Biochemist: The target is an HTH crp-type domain-containing protein from a bioreactor metagenome: MNRTIRECIISYLDYESKRQETKTIRLEISKKALAERIGVQRTSLSRELAKMRDERLIEFDSDKIKILYTHDTELMS

The starting design is a 78-residue minibinder: SVAREAVRAGRRLADRVERAPGSSPEQRRAARLLRRLADQVAASPSPEKVEGLQEARELLRRGDASLAHSLLFLYISD

Where do they meet?

Structural biologist: The binder's fourth helix lies against a helix and neighbouring strands of the target. Binder Phe73 sits among target Leu27, Lys31, Leu49, Phe60 and Ile65, with binder Leu74 beside it against target Leu45 and Leu49. The target's Arg42 and Arg53 flank this largely nonpolar patch. Each effect described rests on how a structure prediction rates the interface, so structures and outcomes alike are computed rather than measured.

Biochemist: Does changing binder glutamate 26 to aspartate and histidine 69 to tyrosine make binding less effective?

Structural biologist: No, it is predicted to be far more effective, and this candidate becomes the current lead. In helix 2, Asp26 keeps the salt bridge to target Arg53. Tyr69, like the histidine, rests against target Arg53 and Phe60, but trades a hydrogen bond to Arg53 for bonds to the Phe60 backbone and Asp61. Its hydroxyl's reach may explain the gain, though neither replacement is isolated.

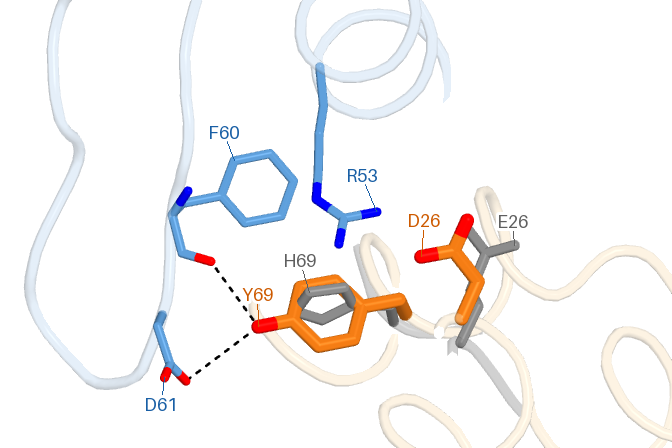
Histidine 69 to tyrosine and glutamate 26 to aspartate, with old side chains gray, new ones orange, and target Arg53, Phe60 and Asp61 blue. These views use one predicted model apiece and draw its polar contacts as dashes; a bond that most other predictions lack is treated as absent in the text.

Biochemist: Would binder leucine 67 to tyrosine strengthen the grip?

Structural biologist: No, the modelled grip weakens, so leucine stays. Both side chains lie against target Ser46 and Arg47, and tyrosine adds a hydrogen bond to Arg47. The contacts don't explain the loss, but they show that an extra bond need not help.

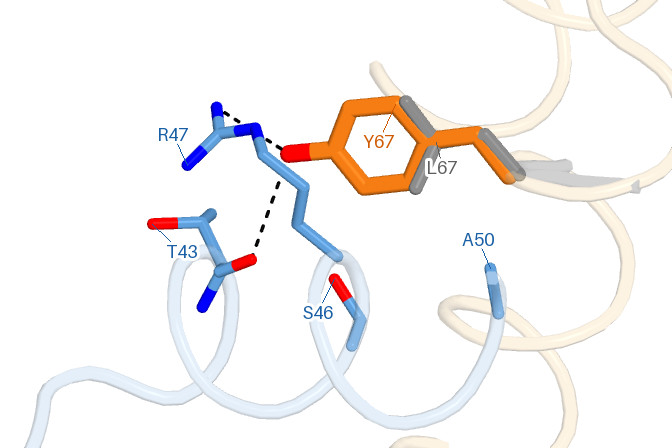
Leucine 67 to tyrosine, with target Thr43, Ser46, Arg47 and Ala50.

Biochemist: Would a candidate with glutamate 55 to serine and tyrosine 69 to phenylalanine bind more weakly than the current lead, or more strongly?

Structural biologist: Far more weakly, by prediction, with no reliable placement on the target. Binder Glu55, in helix 3, only grazes target Thr43, whereas phenylalanine lacks the hydroxyl that Tyr69 offers the target strand. I suspect the hydroxyl, but the two effects can't be separated.

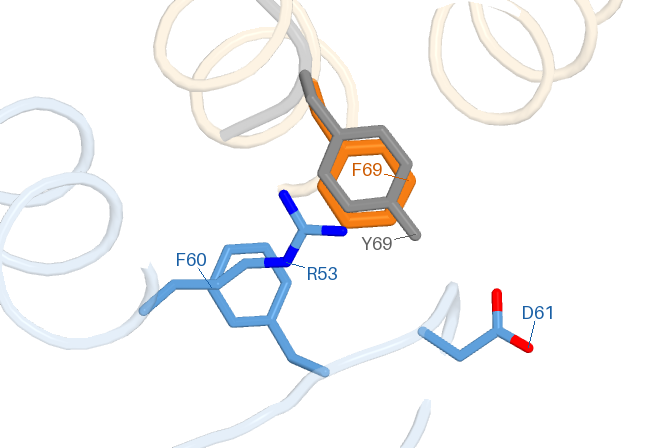
Tyrosine 69 to phenylalanine, with target Arg53, Phe60 and Asp61.

Biochemist: What do binder glutamate 48 to leucine and tyrosine 75 to histidine do to affinity?

Structural biologist: They lower predicted affinity sharply and leave the binding arrangement uncertain. In the current lead, Glu48 in helix 3 forms a salt bridge with target Arg42, and binder Tyr75 leans on that same arginine. Leucine cannot pair with a charge and histidine offers a smaller ring, so either could contribute.

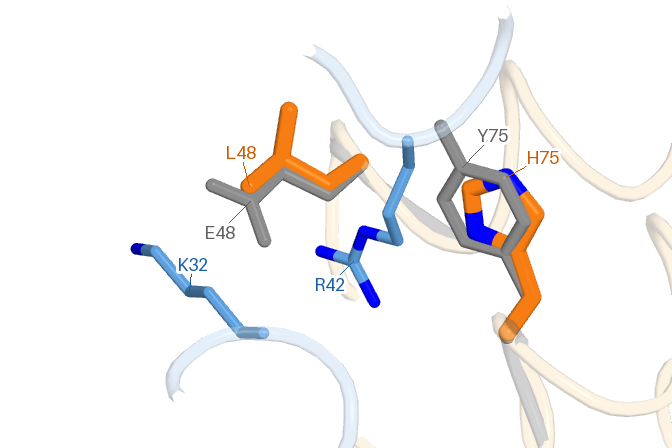
Glutamate 48 to leucine and tyrosine 75 to histidine, overlaid on the earlier pose beside target Lys32 and Arg42.

Biochemist: Does tyrosine 69 to glutamine render the binder less effective?

Structural biologist: Yes, much less effective in the prediction, which finds no convincing complex. Glutamine can form hydrogen bonds, but has no ring to lay against target Arg53 and Phe60. Polarity alone seems insufficient here.

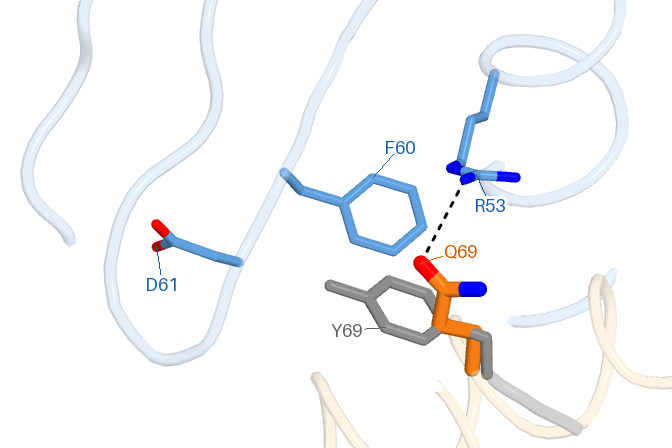
Tyrosine 69 to glutamine, with target Arg53, Phe60 and Asp61.

Biochemist: Would serine 66 to tyrosine tighten the binder's hold?

Structural biologist: No, the expected hold is far weaker. In the current lead, Ser66 in helix 4 hydrogen-bonds to target Asp54. A bulky ring may not fit where that small hydroxyl does, although the candidate's position is too uncertain to show a clash.

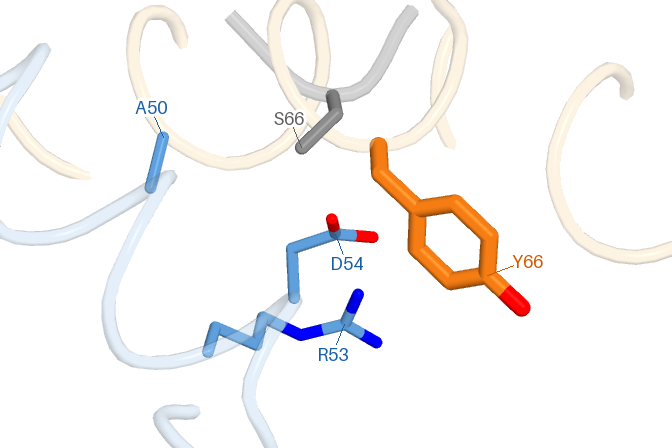
Serine 66 to tyrosine, with target Ala50, Arg53 and Asp54.

Biochemist: Would the phenylalanine 73 to leucine candidate be weaker or stronger than the current lead?

Structural biologist: Most likely far weaker, and the prediction gives it no dependable pose. Binder Phe73 touches target Leu27, Lys31, Leu49, Phe60, Asp61, Ser62 and Ile65. Leucine is also hydrophobic, but its smaller, branched side chain probably cannot fill that pocket as a flat ring does.

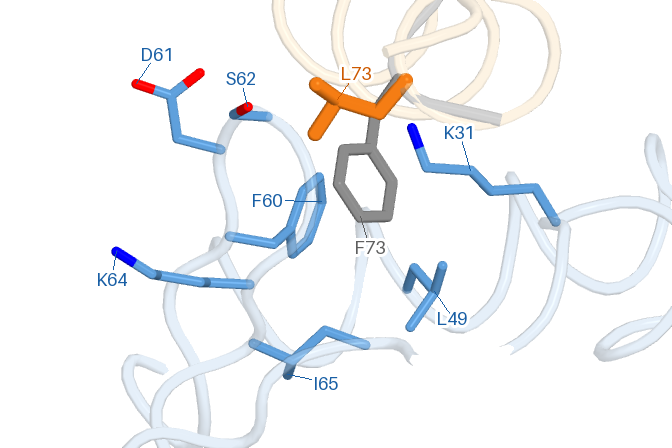
Phenylalanine 73 to leucine, overlaid on the earlier pose among target Lys31, Leu49, Phe60 and Ile65.

Biochemist: What does serine 77 to asparagine do to the binder's affinity?

Structural biologist: It raises computed affinity, so Asn77 joins Asp26 and Tyr69 in the current lead. Ser77, in the binder's tail, has no steady partner, while the longer asparagine hydrogen-bonds to target Ser62. Binder Asp78 also settles against target Lys31 and bonds to the backbone of Lys31 and Lys32. The benefit may come from seating the whole tail.

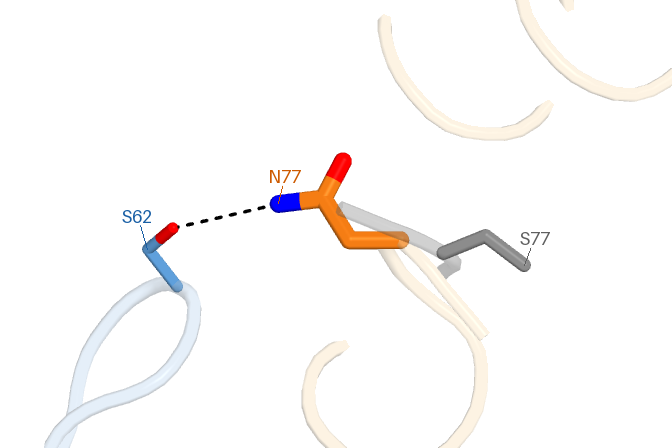
Serine 77 to asparagine, with target Ser62.

Biochemist: Does pairing phenylalanine 73 to leucine with tyrosine 75 to phenylalanine make the binder less effective?

Structural biologist: Yes, predicted binding is far poorer, with no trustworthy arrangement. The pocket loses its aromatic occupant, and the binder ring beside target Arg42 loses its hydroxyl. Leucine at 73 is already damaging alone, so this says little about position 75.

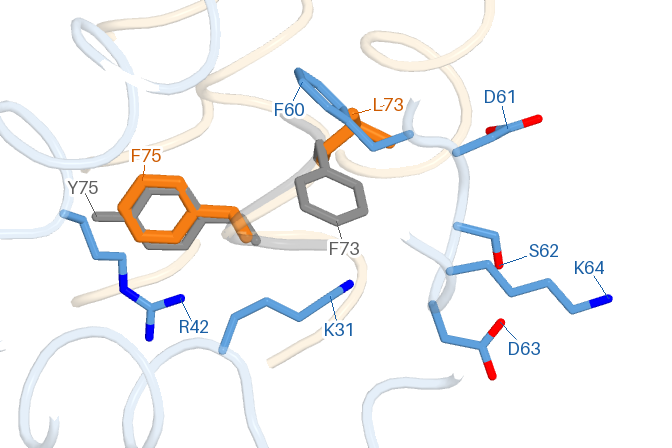
Phenylalanine 73 to leucine and tyrosine 75 to phenylalanine, overlaid on the earlier pose near target Lys31, Arg42 and Phe60.

Biochemist: Would binder glutamate 5 to arginine plus arginine 57 to isoleucine strengthen the grip?

Structural biologist: No, modelled binding stays roughly where it is, and neither is kept. These positions, in helices 1 and 3, make no lasting contact with the target before or after, which probably explains the indifference.

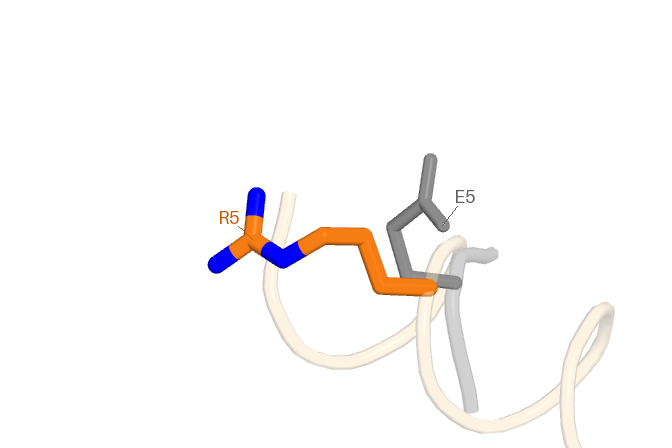
Glutamate 5 to arginine, with no target residue close enough to draw.

Biochemist: Would a candidate with leucine 71 to tyrosine and leucine 74 to phenylalanine be weaker or stronger?

Structural biologist: Much weaker, the prediction suggests. Binder position 71 still touches target Ser46. But binder Leu74 nestles among target Lys31, Arg42, Leu45, Ser46 and Leu49, and phenylalanine retains only Lys31. Hydrogen bonds from binder Tyr69 to target Phe60 and from the binder's Phe73 backbone to target Lys31 also disappear. The added bulk may keep the helix from seating.

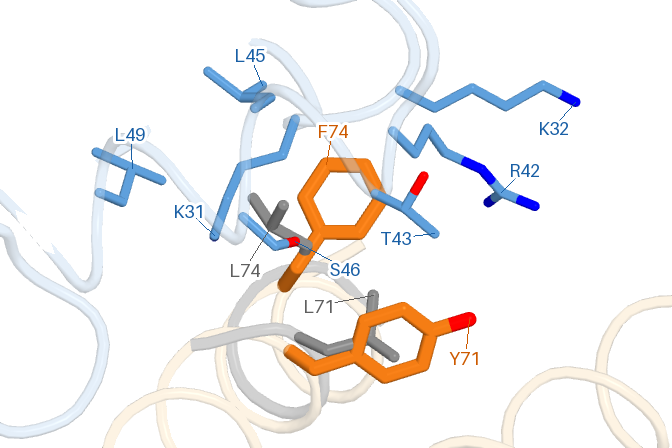
Leucine 71 to tyrosine and leucine 74 to phenylalanine, with target Lys31, Arg42, Leu45, Ser46 and Leu49.

Biochemist: What does binder glutamine 40 to glutamate do to affinity?

Structural biologist: Nothing meaningful; predicted affinity holds steady and the current lead stands. Neither side chain at this helix 2 position engages the target consistently. Binder Asn77 loses its bond to target Ser62, hinting that this bond alone matters little.

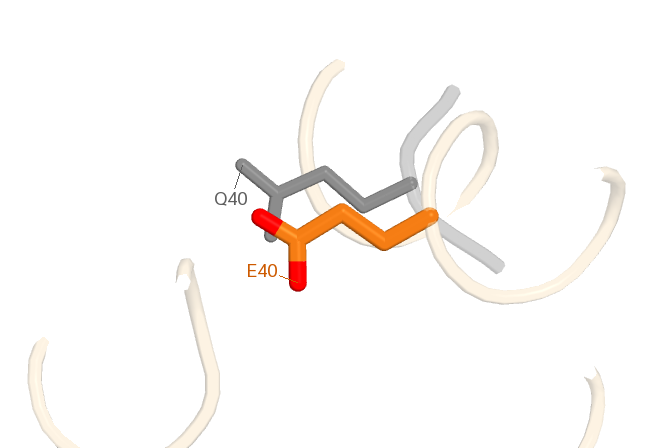
Glutamine 40 to glutamate, with no target residue near enough to show.

Biochemist: Do leucine 74 to glycine and asparagine 77 to serine render the binder less effective?

Structural biologist: Yes, far less effective as modelled, with no credible docked position. Glycine removes the side chain that meets target Leu45 and Leu49, and tends to loosen helices. Serine undoes the earlier tail improvement near target Ser62, so both may contribute.

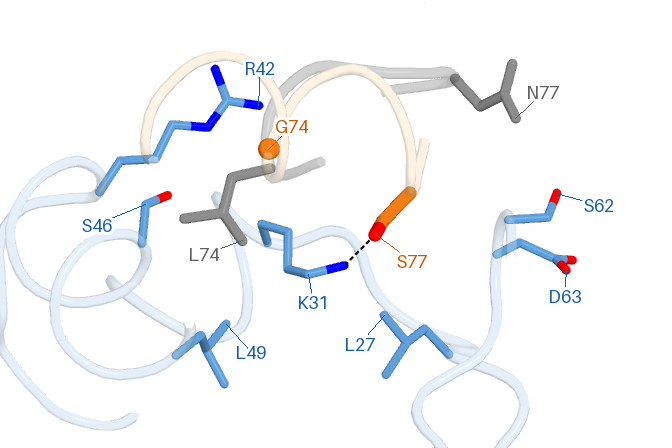
Leucine 74 to glycine and asparagine 77 to serine, with target Lys31, Arg42, Leu49 and Ser62.

Biochemist: Would arginine 57 to isoleucine alone strengthen the binder's hold?

Structural biologist: No, computed binding is about the same, so arginine stays. Neither residue has a steady target partner. The bond from binder Asn77 to target Ser62 again vanishes without evident cost.

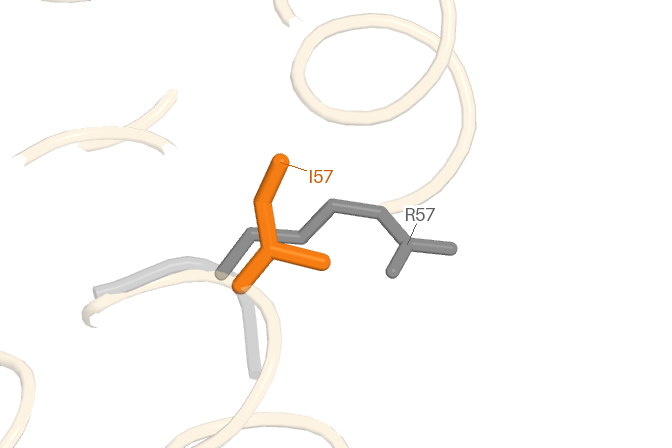
Arginine 57 to isoleucine, with no target residue within drawing range.

Biochemist: Would the phenylalanine 73 to histidine candidate bind more weakly or more strongly?

Structural biologist: Far more weakly is the prediction, and its placement is unresolved. Histidine keeps a flat ring, but a smaller, polar one, presumably ill suited to target Leu27, Leu49 and Ile65. Together with the leucine result, this suggests the pocket needs both size and hydrophobicity.

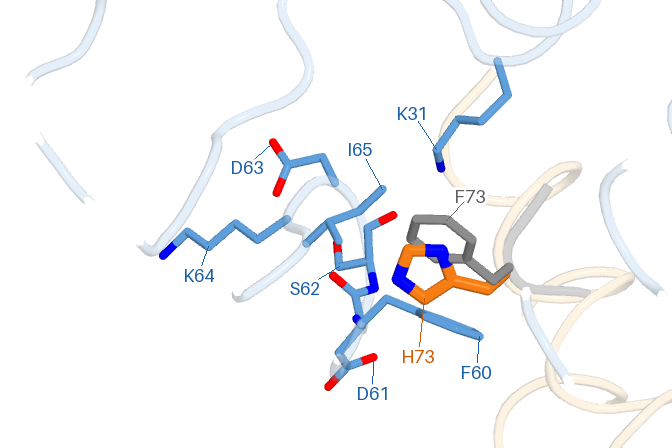
Phenylalanine 73 to histidine, overlaid on the earlier pose among target Lys31, Phe60 and Ile65.

Biochemist: What do binder leucine 67 to isoleucine and aspartate 78 to glutamate do to affinity?

Structural biologist: They lower expected affinity greatly. Leu67 rests on target Ser46 and Arg47, whereas isoleucine only brushes Arg47 and Ala50. Binder Glu78 keeps the salt bridge to target Arg42 but loses aspartate's bonds to the backbone of Lys31 and Lys32. Binder Ser70 also loses its bond to target Ser46, and binder Phe73 its contact with target Leu49. Branching, length or both seem to matter even when the chemistry is conserved.

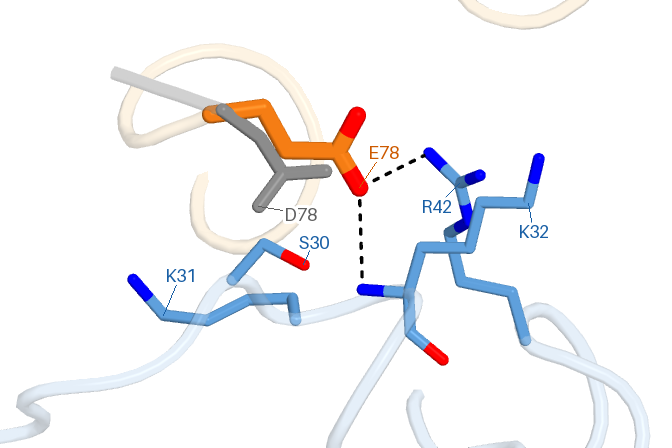
Aspartate 78 to glutamate, with target Ser30, Lys31, Lys32 and Arg42.

Biochemist: Does combining leucine 71 to tyrosine with phenylalanine 73 to leucine make the binder less effective?

Structural biologist: Yes, much less effective by prediction, and the binder shifts. Tyr71 touches target Arg47 as well as Ser46, but binder Leu73 keeps only target Phe60 from the pocket. Binder Glu55 gains a salt bridge to target Arg47, while binder Tyr69 leaves target Arg53. The new contacts apparently cannot compensate for those lost.

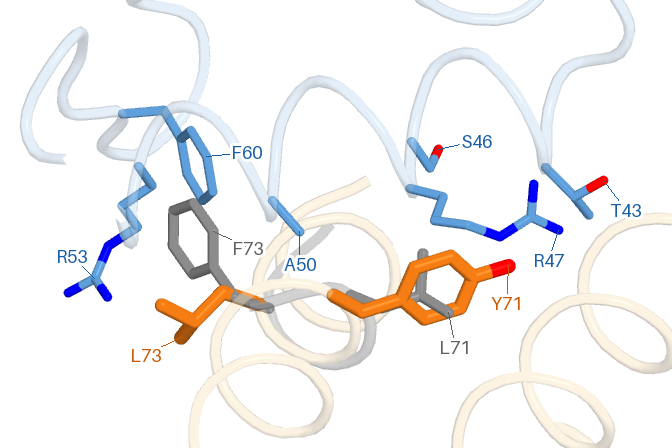
Leucine 71 to tyrosine and phenylalanine 73 to leucine, with the old binder overlaid on the new pose near target Ser46, Arg47, Arg53 and Phe60.

Biochemist: Would binder tyrosine 69 to arginine strengthen the grip?

Structural biologist: No, it greatly weakens the predicted grip. Tyrosine's packing against target Arg53 and Phe60 and its bond to the Phe60 backbone give way to a positive charge beside Arg53. Repulsion and the missing ring probably outweigh the new bonds from binder Ser66 to that target arginine.

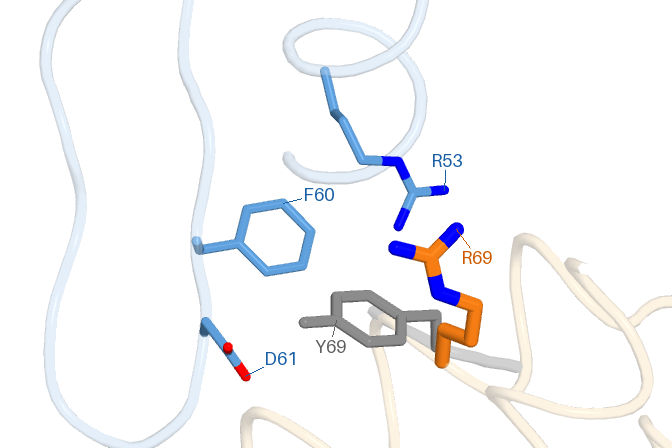
Tyrosine 69 to arginine, with target Arg53, Phe60 and Asp61.

Biochemist: Which design comes out best overall?

Structural biologist: The one carrying glutamate 26 to aspartate, histidine 69 to tyrosine and serine 77 to asparagine. It is predicted to bind far better than the start, with a confidently modelled interface: SVAREAVRAGRRLADRVERAPGSSPDQRRAARLLRRLADQVAASPSPEKVEGLQEARELLRRGDASLAYSLLFLYIND

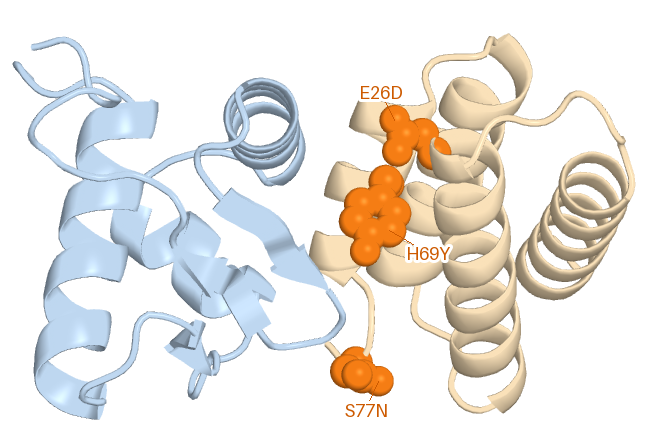
The final complex, with the target pale blue, the binder pale orange and side chains that differ from the start as orange spheres.

Biochemist: So what does this target want from a binder?

Structural biologist: The predictions favor a closely fitted helix with a large, nonpolar ring at binder position 73 and leucine at 74 to cover the hydrophobic patch. At 69 they favor tyrosine, whose ring meets target Arg53 and Phe60 while its hydroxyl reaches the strand backbone. Small, polar Ser66 and aliphatic Leu67 both fare better than tyrosine. Binder Ser70, Leu71 and Tyr75 complete the face, though their individual contributions are not isolated.

Around that helix, the favored design sets acids against the target's positive charges: binder Asp26 with target Arg53, and binder Glu48 and Asp78 with target Arg42. In the tail, asparagine is preferred to serine at 77. The predictions argue against a smaller or more polar residue at 73, glutamine or a positive charge at 69, and probably extra bulk along the contact face. The replacements at binder positions 5, 40 and 57, which lack steady target contacts, offer no predicted gain.